Stepwise mutation of an antibody Fv against a DUF2283 domain-containing protein

A loop aspartate, the second of two in a row, anchored the target site: in the starting design, three residues of the binder's heavy chain met it. The target was a DUF2283 domain-containing protein from Chloroflexota, and the binder was an antibody Fv with a heavy (HC) and a light (LC) variable domain. Every structure and outcome below was computed by a structure prediction model from the modelled interface, and none was confirmed by experiment. In each round, one or two mutations were made in the reference, meaning the best design so far, and were carried forward only if the variant ranked better. Numbering is sequential along each chain as shown.

Target sequence: MEIKYDAKTDMMYIRFNNKKVHMNEVTADDSVVLDLAEDDTVVGIELISPSRYVDNVEEMAFRYTAKDAPAPGAGSTG

Starting binder: VH: QVQLKESGPGLVAPSQSLSITCTVSGFSFDNYRVHWVRQPPGKGLEWLGIILKKGTTFYDSALMSRLSISKDNSKSQVFLKMNSLQSTDTAMYYCASDIVDGTIYMDYWGQGTLVTVSA VL: DVLMTQTPLSLPVSLGDQASISCRSSQIDDEYFGANNLEWYLQKPGQSPKLLIYKRSKRASGVPDRFSGSGSGTDFTLKISGVEAEDLGVYYCFQGSVSSGTFGGGTQLEIK

A model of the two together, with the target as the first chain:
Amino acid sequence: MEIKYDAKTDMMYIRFNNKKVHMNEVTADDSVVLDLAEDDTVVGIELISPSRYVDNVEEMAFRYTAKDAPAPGAGSTG
Amino acid sequence: QVQLKESGPGLVAPSQSLSITCTVSGFSFDNYRVHWVRQPPGKGLEWLGIILKKGTTFYDSALMSRLSISKDNSKSQVFLKMNSLQSTDTAMYYCASDIVDGTIYMDYWGQGTLVTVSA
Amino acid sequence: DVLMTQTPLSLPVSLGDQASISCRSSQIDDEYFGANNLEWYLQKPGQSPKLLIYKRSKRASGVPDRFSGSGSGTDFTLKISGVEAEDLGVYYCFQGSVSSGTFGGGTQLEIK
């Protein structure tokens, strides 16, 4: 997954795979563009003016929950 | 029905600024995007820029230093301003709009207003 | 910057002929998600442009089914089966996204 922010246009690009973009769709509020391959696979998304609603466009965190991790609350003595 | 109408100055001197008003009628104030397109006499169409429903603007990269698009939702008006006019900016200027979710295209067009840049 | 190359520049036809107009884009896809929504417009003499086709192949409301759009990647075609007098004028392709747009140079459809 690759993320690029262009401060000149205030656009953020999030690419999920290397397929070629065939078509795009814009959300009704003009906030998100969905980029689609010819087979309708999501190639990525574009965030329009994300500085207005993303807390910090220069930082991100990734947290991964392992497949075999205990469910939240499953082991609690509660 | 949805209608767009451009109103501009007609004749403008070189090096001055152009201001054109696009008046939009036939639907709610905030539910449209507006493109600006121009056509020099005897030549093809040139896309200038867009203002989105919430006021975000994008411009043709070659012209962006000279262009400004804004809107006044209370008057259903969109404005194009272009600075530092030259004779090559003489053109018919159109505004165009759509209201369809999911797709951005130019479904509704004004009749255009001719702007001549001449001494 | 996207460059739209449209051919032919002039297309003389007889009424009832099939017409075919081509458009090729210089796609710049290495850093940005692209504008791949291709549209076709007709401008009749003395009139504003009119949308014919959007999303490459979808006809706009009220557009007759003799108009068809096709293509993928960088190569696009507008076909008119059985040209009528009301179809005469200049055809433009347009490739746009939320943040950009470019017209082709135009193709004049005219009587032989």
């Amino acid at each position: 997954m690759e993320i690029k922010y262009d401060a000149k246009t205030d656009m953020m690009y999030i690419r999920f795979n290397n397929k070629k973009v065939h078509m795009n769709e814009v959300t009704a509020d003009d906030s998100v563009v969905l980029d689609l391959a010819e087979d309708d696979t999501v190639v990525g998304i574009e965030l329009i003016s994300p500085s207005r609603y993303v807390d910090n466009v220069e930082e991100m965190a990734f947290r991964y929950t392992a497949k075999d991790a205990p469910a939240p609350g499953a082991g609690s003595t509660g | 029905q949805v209608q767009l109408k451009e109103s501009g100055p007609g004749l403008v001197a070189p090096s001055q600024s152009l201001s054109i008003t696009c008046t939009v009628s036939g639907f709610s104030f905030d539910n449209y995007r507006v493109h600006w397109v121009r056509q020099p006499p005897g030549k093809g169409l040139e896309w200038l820029g867009i203002i989105l429903k919430k006021g975000t603007t994008f411009y043709d990269s070659a012209l962006m230093s000279r262009l400004s698009i804004s809107k006044d939702n209370s008057k259903s008006q969109v404005f194009l301003k272009m600075n530092s006019l030259q004779s090559t900016d003489t053109a018919m200027y159109y505004c165009a709009s759509d209201i369809v979710d999911g797709t951005i295209y130019m479904d509704y067009w004004g009749q255009g207003t001719l702007v001549t840049v001449s001494a | 910057d996207v460059l739209m190359t449209q051919t032919p520049l002039s297309l003389p036809v007889s009424l009832g002929d099939q017409a075919s107009i081509s458009c090729r884009s210089s796609q710049i896809d290495d850093e940005y998600f692209g504008a791949n929504n291709l549209e076709w417009y007709l401008q009749k003499p003395g009139q504003s442009p009119k949308l014919l086709i959007y999303k490459r192949s979808k006809r706009a409301s009220g557009v007759p089914d003799r108009f068809s759009g096709s293509g993928s990647g960088t190569d696009f075609t507008l076909k008119i089966s059985g040209v009528e007098a009301e179809d005469l004028g200049v055809y433009y392709c347009f490739q746009g996204s939320v943040s950009s747009g470019t017209f082709g140079g135009g193709t004049q459809l005219e009587i032989k």

The aspartate is target Asp30. HC Arg33 formed a salt bridge with it, HC Leu52 packed on it, and HC Lys53 did so too while also hydrogen bonding to it. HC Lys54 packed on neighbouring Asp29. Beside this acidic loop lay an apolar patch, where HC Phe58 and LC Val98 covered target Met11 and Ile48. Further along, LC Lys55 formed a salt bridge with target Glu25.

(1) Per the model, HC I104R + LC Y32M probably lowered affinity for the target, so the reference stayed as it was. HC Ile104, in CDR-H3, had packed on target Val26, and LC Tyr32, in CDR-L1, on target Lys4 and Tyr13. The variant's pose was too uncertain to assign contacts to either new residue. Charged arginine may suit apolar Val26 poorly, but the two mutations were not separated.

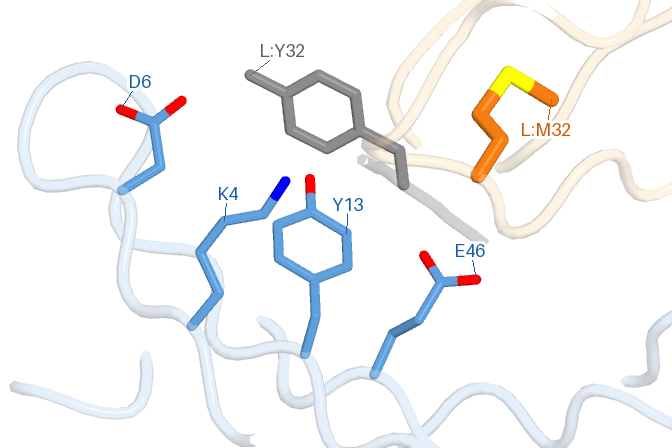
Close-up of LC Y32M with target Lys4, Asp6, Tyr13 and Glu46; the old side chain is gray, the new one orange and the target's residues blue. Only one of the repeated predictions is pictured each time, with dashes for its possible hydrogen bonds; the discussion ignores those that don't recur across predictions.

(2) The HC K54R variant was built from the reference; toward the target, it was predicted to be neither stronger nor weaker. The reference was kept. Lys54, in CDR-H2, had packed on target Asp29, and Arg54 did the same. Both side chains are positively charged, which probably explains why the swap was tolerated beside an acidic residue.

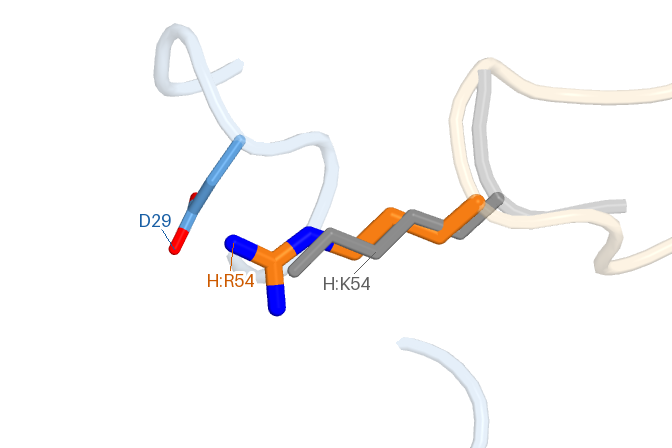
Close-up of HC K54R with target Asp29.

(3) The binder with LC A35G + LC V98S was a weaker predicted hit than the reference, which was retained. Ala35, in CDR-L1, had made only slight contact with target Asn24, whereas Val98, in CDR-L3, had packed on target Met11, Val33 and Ile48. Neither replacement could be placed reliably. Polar serine was probably a poor match for that apolar patch, though the share of each mutation is unknown.

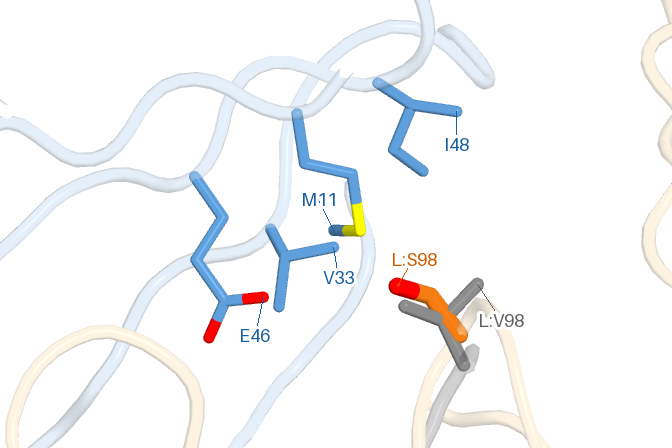
Close-up of LC V98S with target Met11, Val33, Glu46 and Ile48.

(4) Scored: LC E31Y. Predicted verdict: neutral, with the reference unchanged. Glu31, in CDR-L1, had held no steady contact with the target. Tyr31 gained a hydrogen bond to target Arg15, but through its backbone, not its aromatic side chain. Nearby, LC Phe33 stopped packing on target Ile14 and Gly44. The gain and the losses may have offset each other.

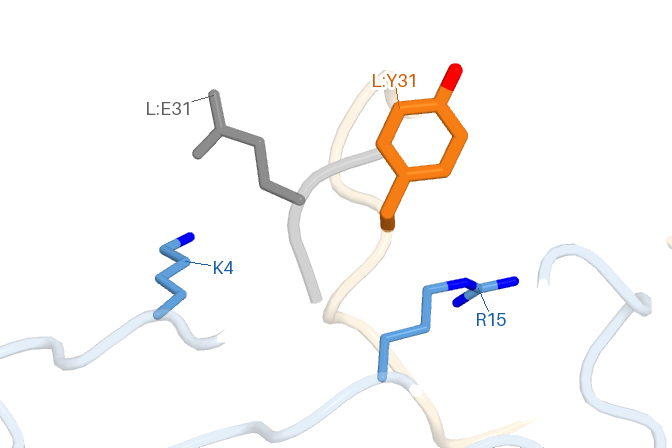
Close-up of LC E31Y with target Lys4 and Arg15.

(5) For the variant HC R33Q + LC F33I, the predicted affinity showed a loss, and the reference stood. HC Arg33, in CDR-H1, had packed on target Asp30 and formed a salt bridge with it. LC Phe33, in CDR-L1, had packed on target Tyr13, Ile14, Arg15, Val21, Asp35, Val43, Gly44 and Glu46. No dependable contacts could be read for either new residue. Uncharged glutamine cannot form the salt bridge, a likely contributor, but this round did not isolate it.

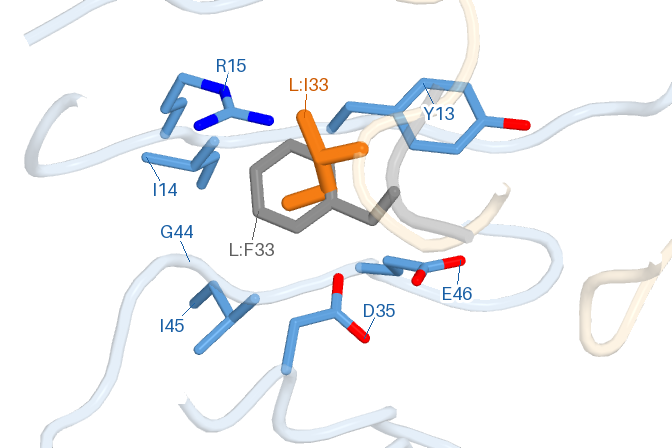
Close-up of LC F33I with target Tyr13, Ile14, Arg15, Asp35, Gly44, Ile45 and Glu46.

(6) Per the model, HC R33N probably lowered affinity for the target, and the reference was kept. Here the arginine was changed alone. Its packing and salt bridge with target Asp30 had no confirmed replacement, because the new pose was uncertain. Asparagine is shorter and uncharged, so loss of the charge pairing is the likely reason. The part played by LC F33I in round 5 remained open.

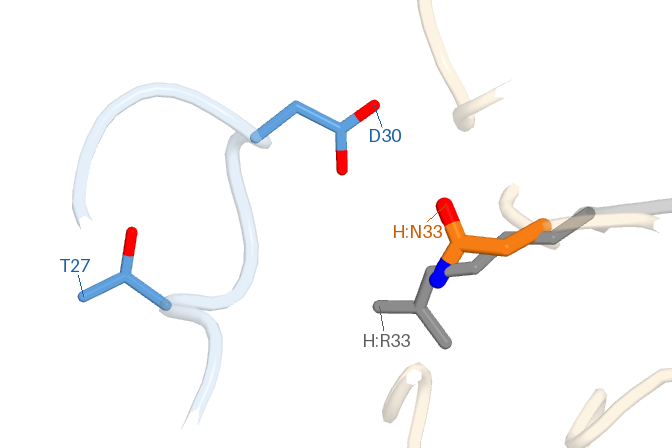
Close-up of HC R33N with target Thr27 and Asp30.

(7) The HC G102D + LC N36D variant was built from the reference; toward the target, it was predicted to be neither stronger nor weaker. Nothing was carried forward. HC Gly102, in CDR-H3, had shared a backbone-to-backbone hydrogen bond with target Val26, and Asp102 preserved it, although its negative charge came close to target Glu25. LC Asn36, in CDR-L1, had lightly touched target Val21, His22, Met23 and Asn24; Asp36 touched only the first two. The surviving backbone bond may have helped the variant hold level.

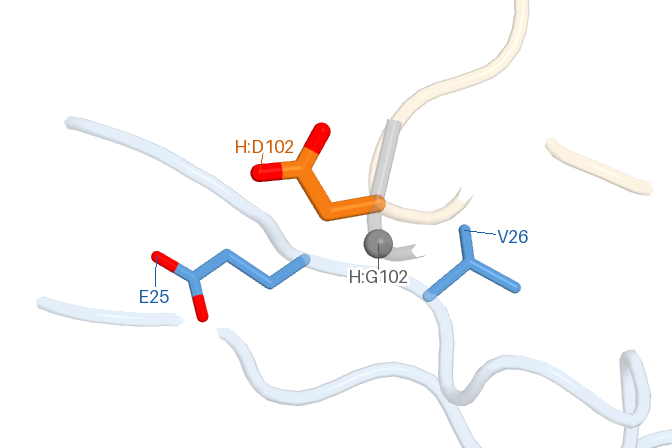
Close-up of HC G102D with target Glu25 and Val26.

(8) The binder with LC Y32S + LC V98A was a predicted hit comparable to the reference, which remained in place. Ser32 still packed on target Tyr13 but no longer on Lys4. Ala98 kept only light contact with target Val33 and Ile48 and lost Met11. Meanwhile, the side chain of LC Asn37 gained a hydrogen bond to the backbone of target Asn24, which may have compensated for the lost packing.

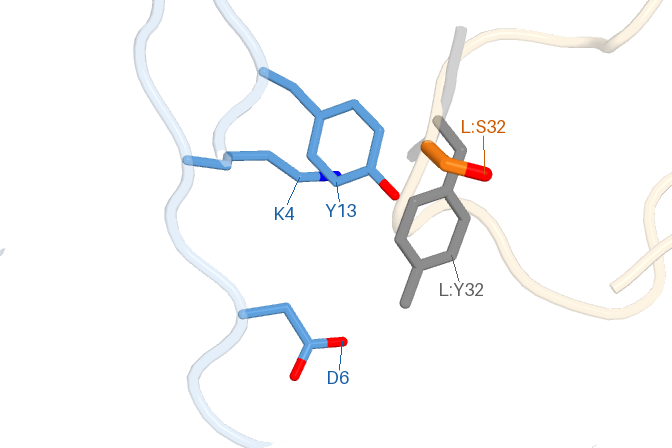
Close-up of LC Y32S with target Lys4, Asp6 and Tyr13.

(9) Scored: LC R56K + LC V98D. Predicted verdict: loss, and the reference was unchanged. The side chain of Arg56, in CDR-L2, had hydrogen bonded to the backbone of target His22, while Val98 had packed on target Met11, Val33 and Ile48. Neither new residue had a trustworthy position. A negative charge facing this apolar patch was probably unfavorable, but the effect of R56K cannot be separated from it.

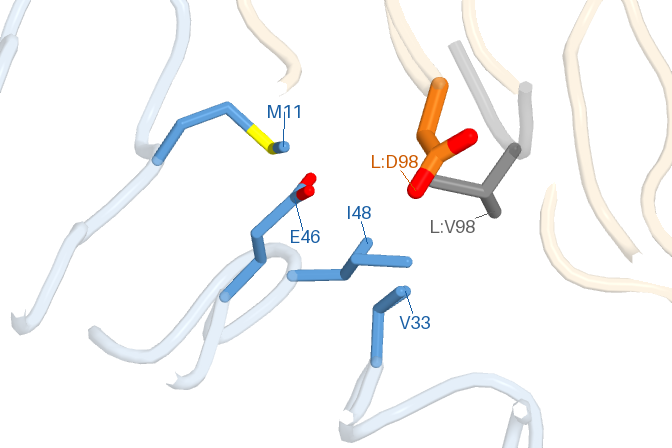
Close-up of LC V98D with target Met11, Val33, Glu46 and Ile48.

(10) For the variant HC G102N + LC N36Y, the predicted affinity showed a gain, and both mutations entered the new reference. Asn102 kept the backbone-to-backbone bond with target Val26, while Tyr36 only lightly touched target Asn24. LC Ala35 gained packing on target Asn24 and Asp35 and a backbone hydrogen bond to Glu46. LC Phe33 gave up packing on Asp35, Gly44 and Glu46. The contacts suggest a rearranged CDR-L1 but do not show which mutation mattered.

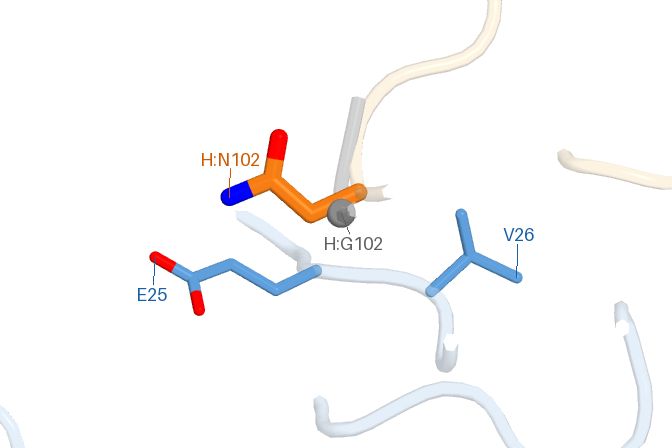
Close-up of HC G102N with target Glu25 and Val26.

(11) Per the model, LC Y32F probably did not alter affinity for the target, and the reference was kept. In this reference, Tyr32 packed on target Val21; Phe32 packed on target Tyr13 instead, and LC Ala35 lost its packing on Asp35. Both residues are aromatic, so the tyrosine hydroxyl was probably dispensable here.

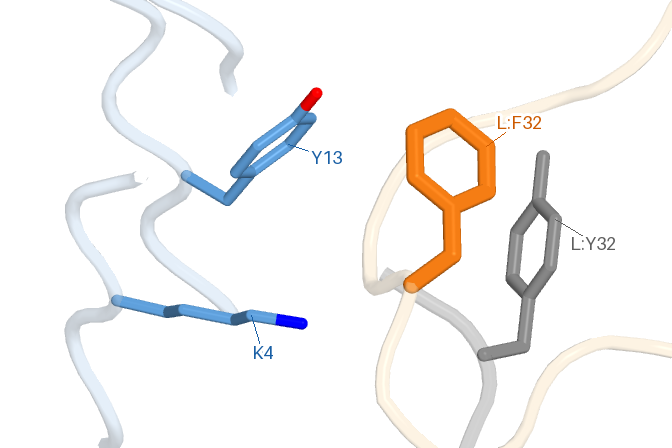
Close-up of LC Y32F with target Lys4 and Tyr13, the old binder laid onto the new pose.

(12) The HC D101Y + HC N102V variant was built from the reference; toward the target, it was predicted to be by far the weaker binder. The reference stood. Asp101, in CDR-H3, had packed on target Ala28, and Asn102 had held the backbone bond with target Val26. The model could not settle where either replacement lay. The contacts therefore explain neither the size of the drop nor which mutation caused it.

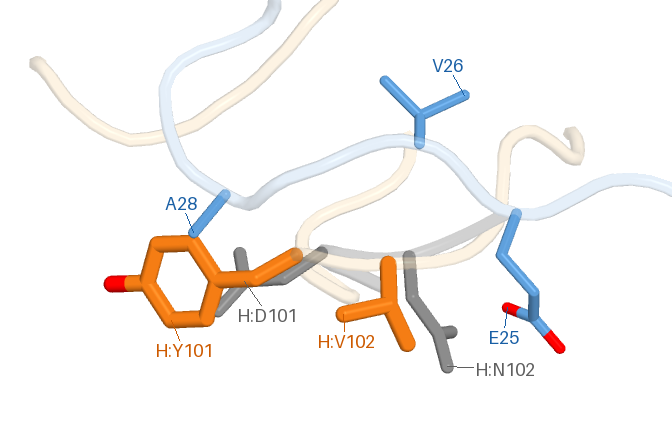
Close-up of HC D101Y + HC N102V with target Glu25, Val26 and Ala28.

(13) The binder with HC R33A + HC K54S was a far weaker predicted hit than the reference, which was retained. Arg33 had packed on and paired with target Asp30, and Lys54 had packed on target Asp29. Neither new residue gave a reliable contact. The pair of mutations removed two positive charges facing two adjacent acidic residues, the probable cause, though their shares were not resolved.

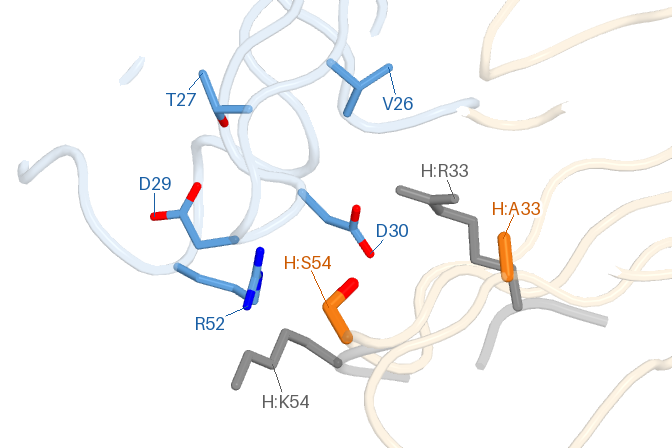
Close-up of HC R33A + HC K54S with target Val26, Thr27, Asp29, Asp30 and Arg52.

(14) Scored: LC Y36V. Predicted verdict: gain, and valine was carried forward. Where Tyr36 had only lightly touched target Asn24, Val36 packed on target Val21, Met23 and Asn24. Elsewhere, the backbone of HC Lys54 hydrogen bonded to target Arg52, HC Thr56 packed on Ile48, and LC Tyr32 hydrogen bonded to Glu2. LC Ala35 lost its contacts with Asn24, Asp35 and Glu46. A compact apolar side chain probably suited Val21 and Met23 better.

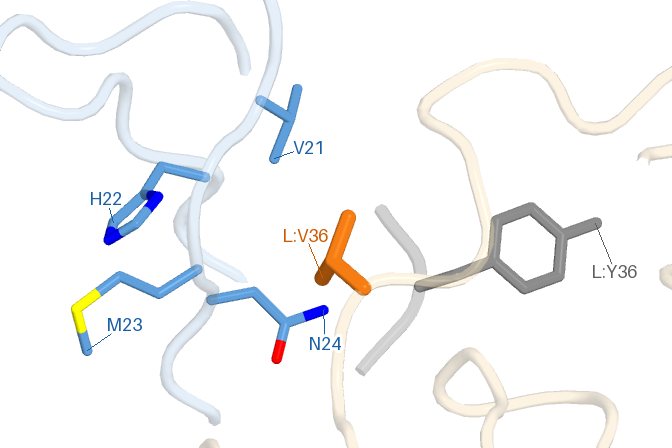
Close-up of LC Y36V with target Val21, His22, Met23 and Asn24.

(15) For the variant HC T56D, the predicted affinity showed a gain, and the mutation joined the reference. Thr56, in CDR-H2, had packed on target Ile48 and hydrogen bonded to Ser49. Asp56 kept both contacts and added a salt bridge with target Arg52. That opposite-charge pairing is the likely source of the improvement.

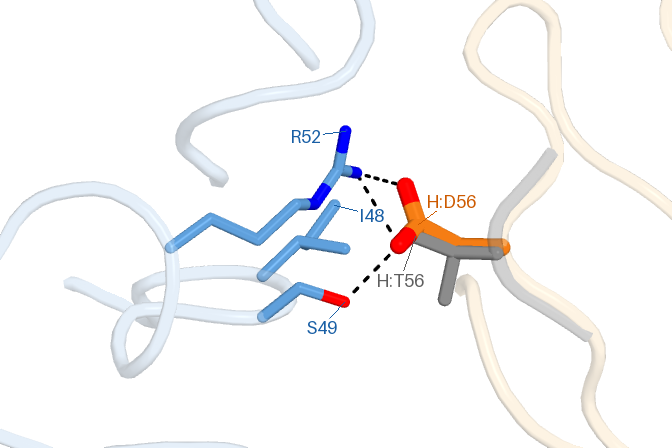
Close-up of HC T56D with target Ile48, Ser49 and Arg52.

(16) Per the model, HC K54N probably lowered affinity for the target by a large margin, so the reference remained. Lys54 had packed on target Asp29 and formed a salt bridge with it; Asn54 made only light contact with Asp29, Asp30 and Arg52. Packing was also lost between HC Asp56 and target Ile48, LC Tyr32 and Tyr13, and LC Phe33 and Gly44. Neutral asparagine could not replace the charge pairing, which probably accounts for part of the drop.

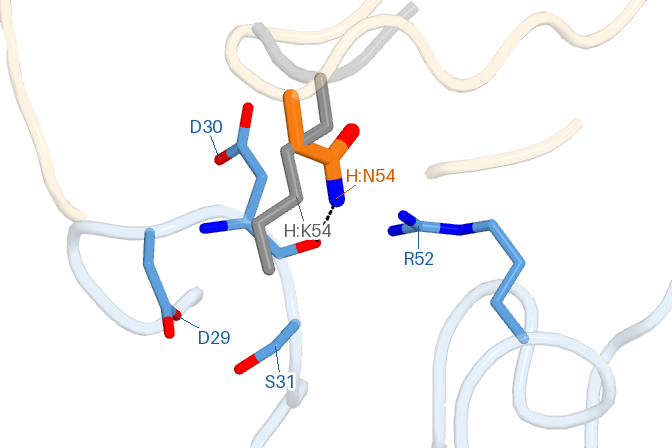
Close-up of HC K54N with target Asp29, Asp30, Ser31 and Arg52.

(17) The HC K54R variant was built from the reference; toward the target, it was predicted to be neither stronger nor weaker, and lysine was kept. Arg54 packed on target Asp29 and Ser31, its side chain hydrogen bonded to the backbone of Ile48, and its own backbone hydrogen bonded to Arg52. LC Lys55 gained a hydrogen bond to the backbone of target Asn24, while LC Arg56 lost packing on His22. The new contacts may have been offset by the like charge of nearby Arg52.

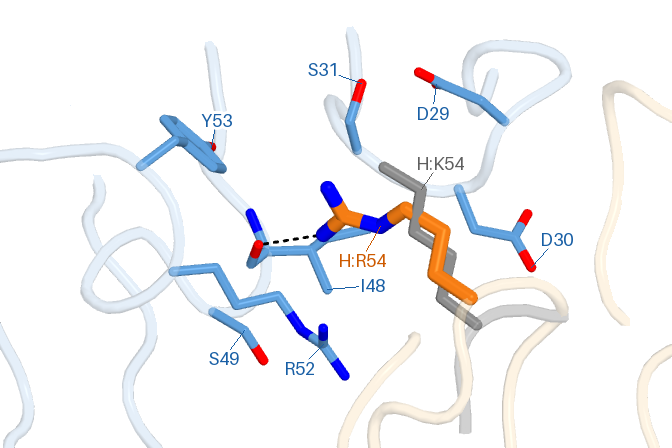
Close-up of HC K54R with target Asp29, Asp30, Ser31, Ile48, Ser49, Arg52 and Tyr53.

(18) The binder with LC Y32F + LC R56H was a stronger predicted hit than the reference, and both mutations were carried forward. Tyr32 had packed on target Glu2, Lys4, Tyr13 and Arg15 and hydrogen bonded to Glu2; Phe32 kept only Tyr13 and Arg15. His56 retained the side-chain hydrogen bond to the backbone of target His22 and its packing there, and added packing on Met23. That extra contact may have helped, but the two mutations were not separated.

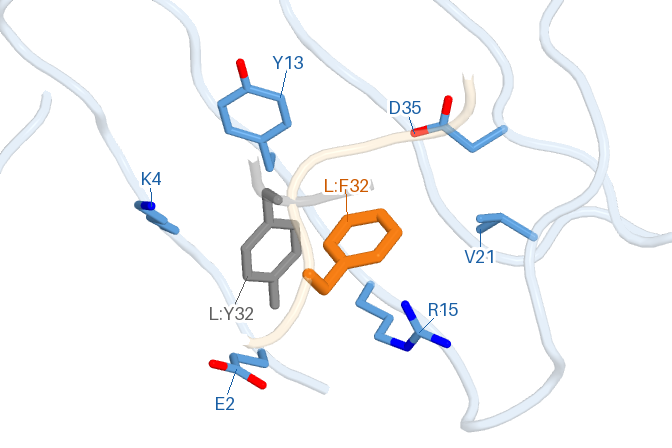
Close-up of LC Y32F with target Glu2, Lys4, Tyr13, Arg15, Val21 and Asp35.

The round 18 design was the overall best, with a large predicted gain over the start. It carried HC T56D + HC G102N + LC Y32F + LC N36V + LC R56H, and its modelled interface was moderately confident.

Final binder: VH: QVQLKESGPGLVAPSQSLSITCTVSGFSFDNYRVHWVRQPPGKGLEWLGIILKKGDTFYDSALMSRLSISKDNSKSQVFLKMNSLQSTDTAMYYCASDIVDNTIYMDYWGQGTLVTVSA VL: DVLMTQTPLSLPVSLGDQASISCRSSQIDDEFFGAVNLEWYLQKPGQSPKLLIYKHSKRASGVPDRFSGSGSGTDFTLKISGVEAEDLGVYYCFQGSVSSGTFGGGTQLEIK

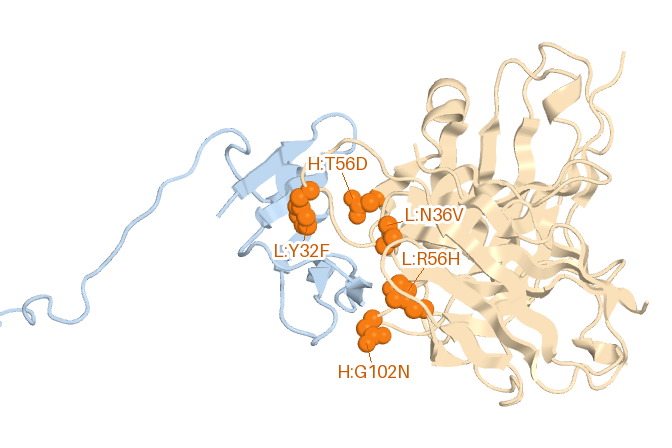
The whole final complex, with the target pale blue, the binder pale orange and the side chains that differ from the start shown as orange spheres.

Taken together, the predictions favor a binder that matches the target's charges. Facing Asp29 and Asp30, HC positions 54 and 33 should be positively charged: lysine and arginine were interchangeable at 54, and asparagine there brought a large predicted loss. At 33, every replacement of arginine ranked worse, including asparagine alone. Facing Arg52, an acidic residue at HC 56 was favored.

Against Met11, Val33 and Ile48, LC 98 appears to need an apolar side chain. Alanine was tolerated, while serine and aspartate appeared in weaker variants, always alongside a second mutation. LC 36 favored compact valine over tyrosine, although in the final model it was neighbouring Ala35 that packed on Val21 and Met23. An aromatic residue at LC 32 served well, but serine also held level in a double mutant, so the need is not strict. Histidine at LC 56 is promising but was never tested alone.

In CDR-H3, the backbone bond between HC 102 and Val26 persisted with glycine, aspartate and asparagine. Changing 101 and 102 together to tyrosine and valine is best avoided, as is arginine at HC 104, with the caveat that neither result was traced to a single mutation.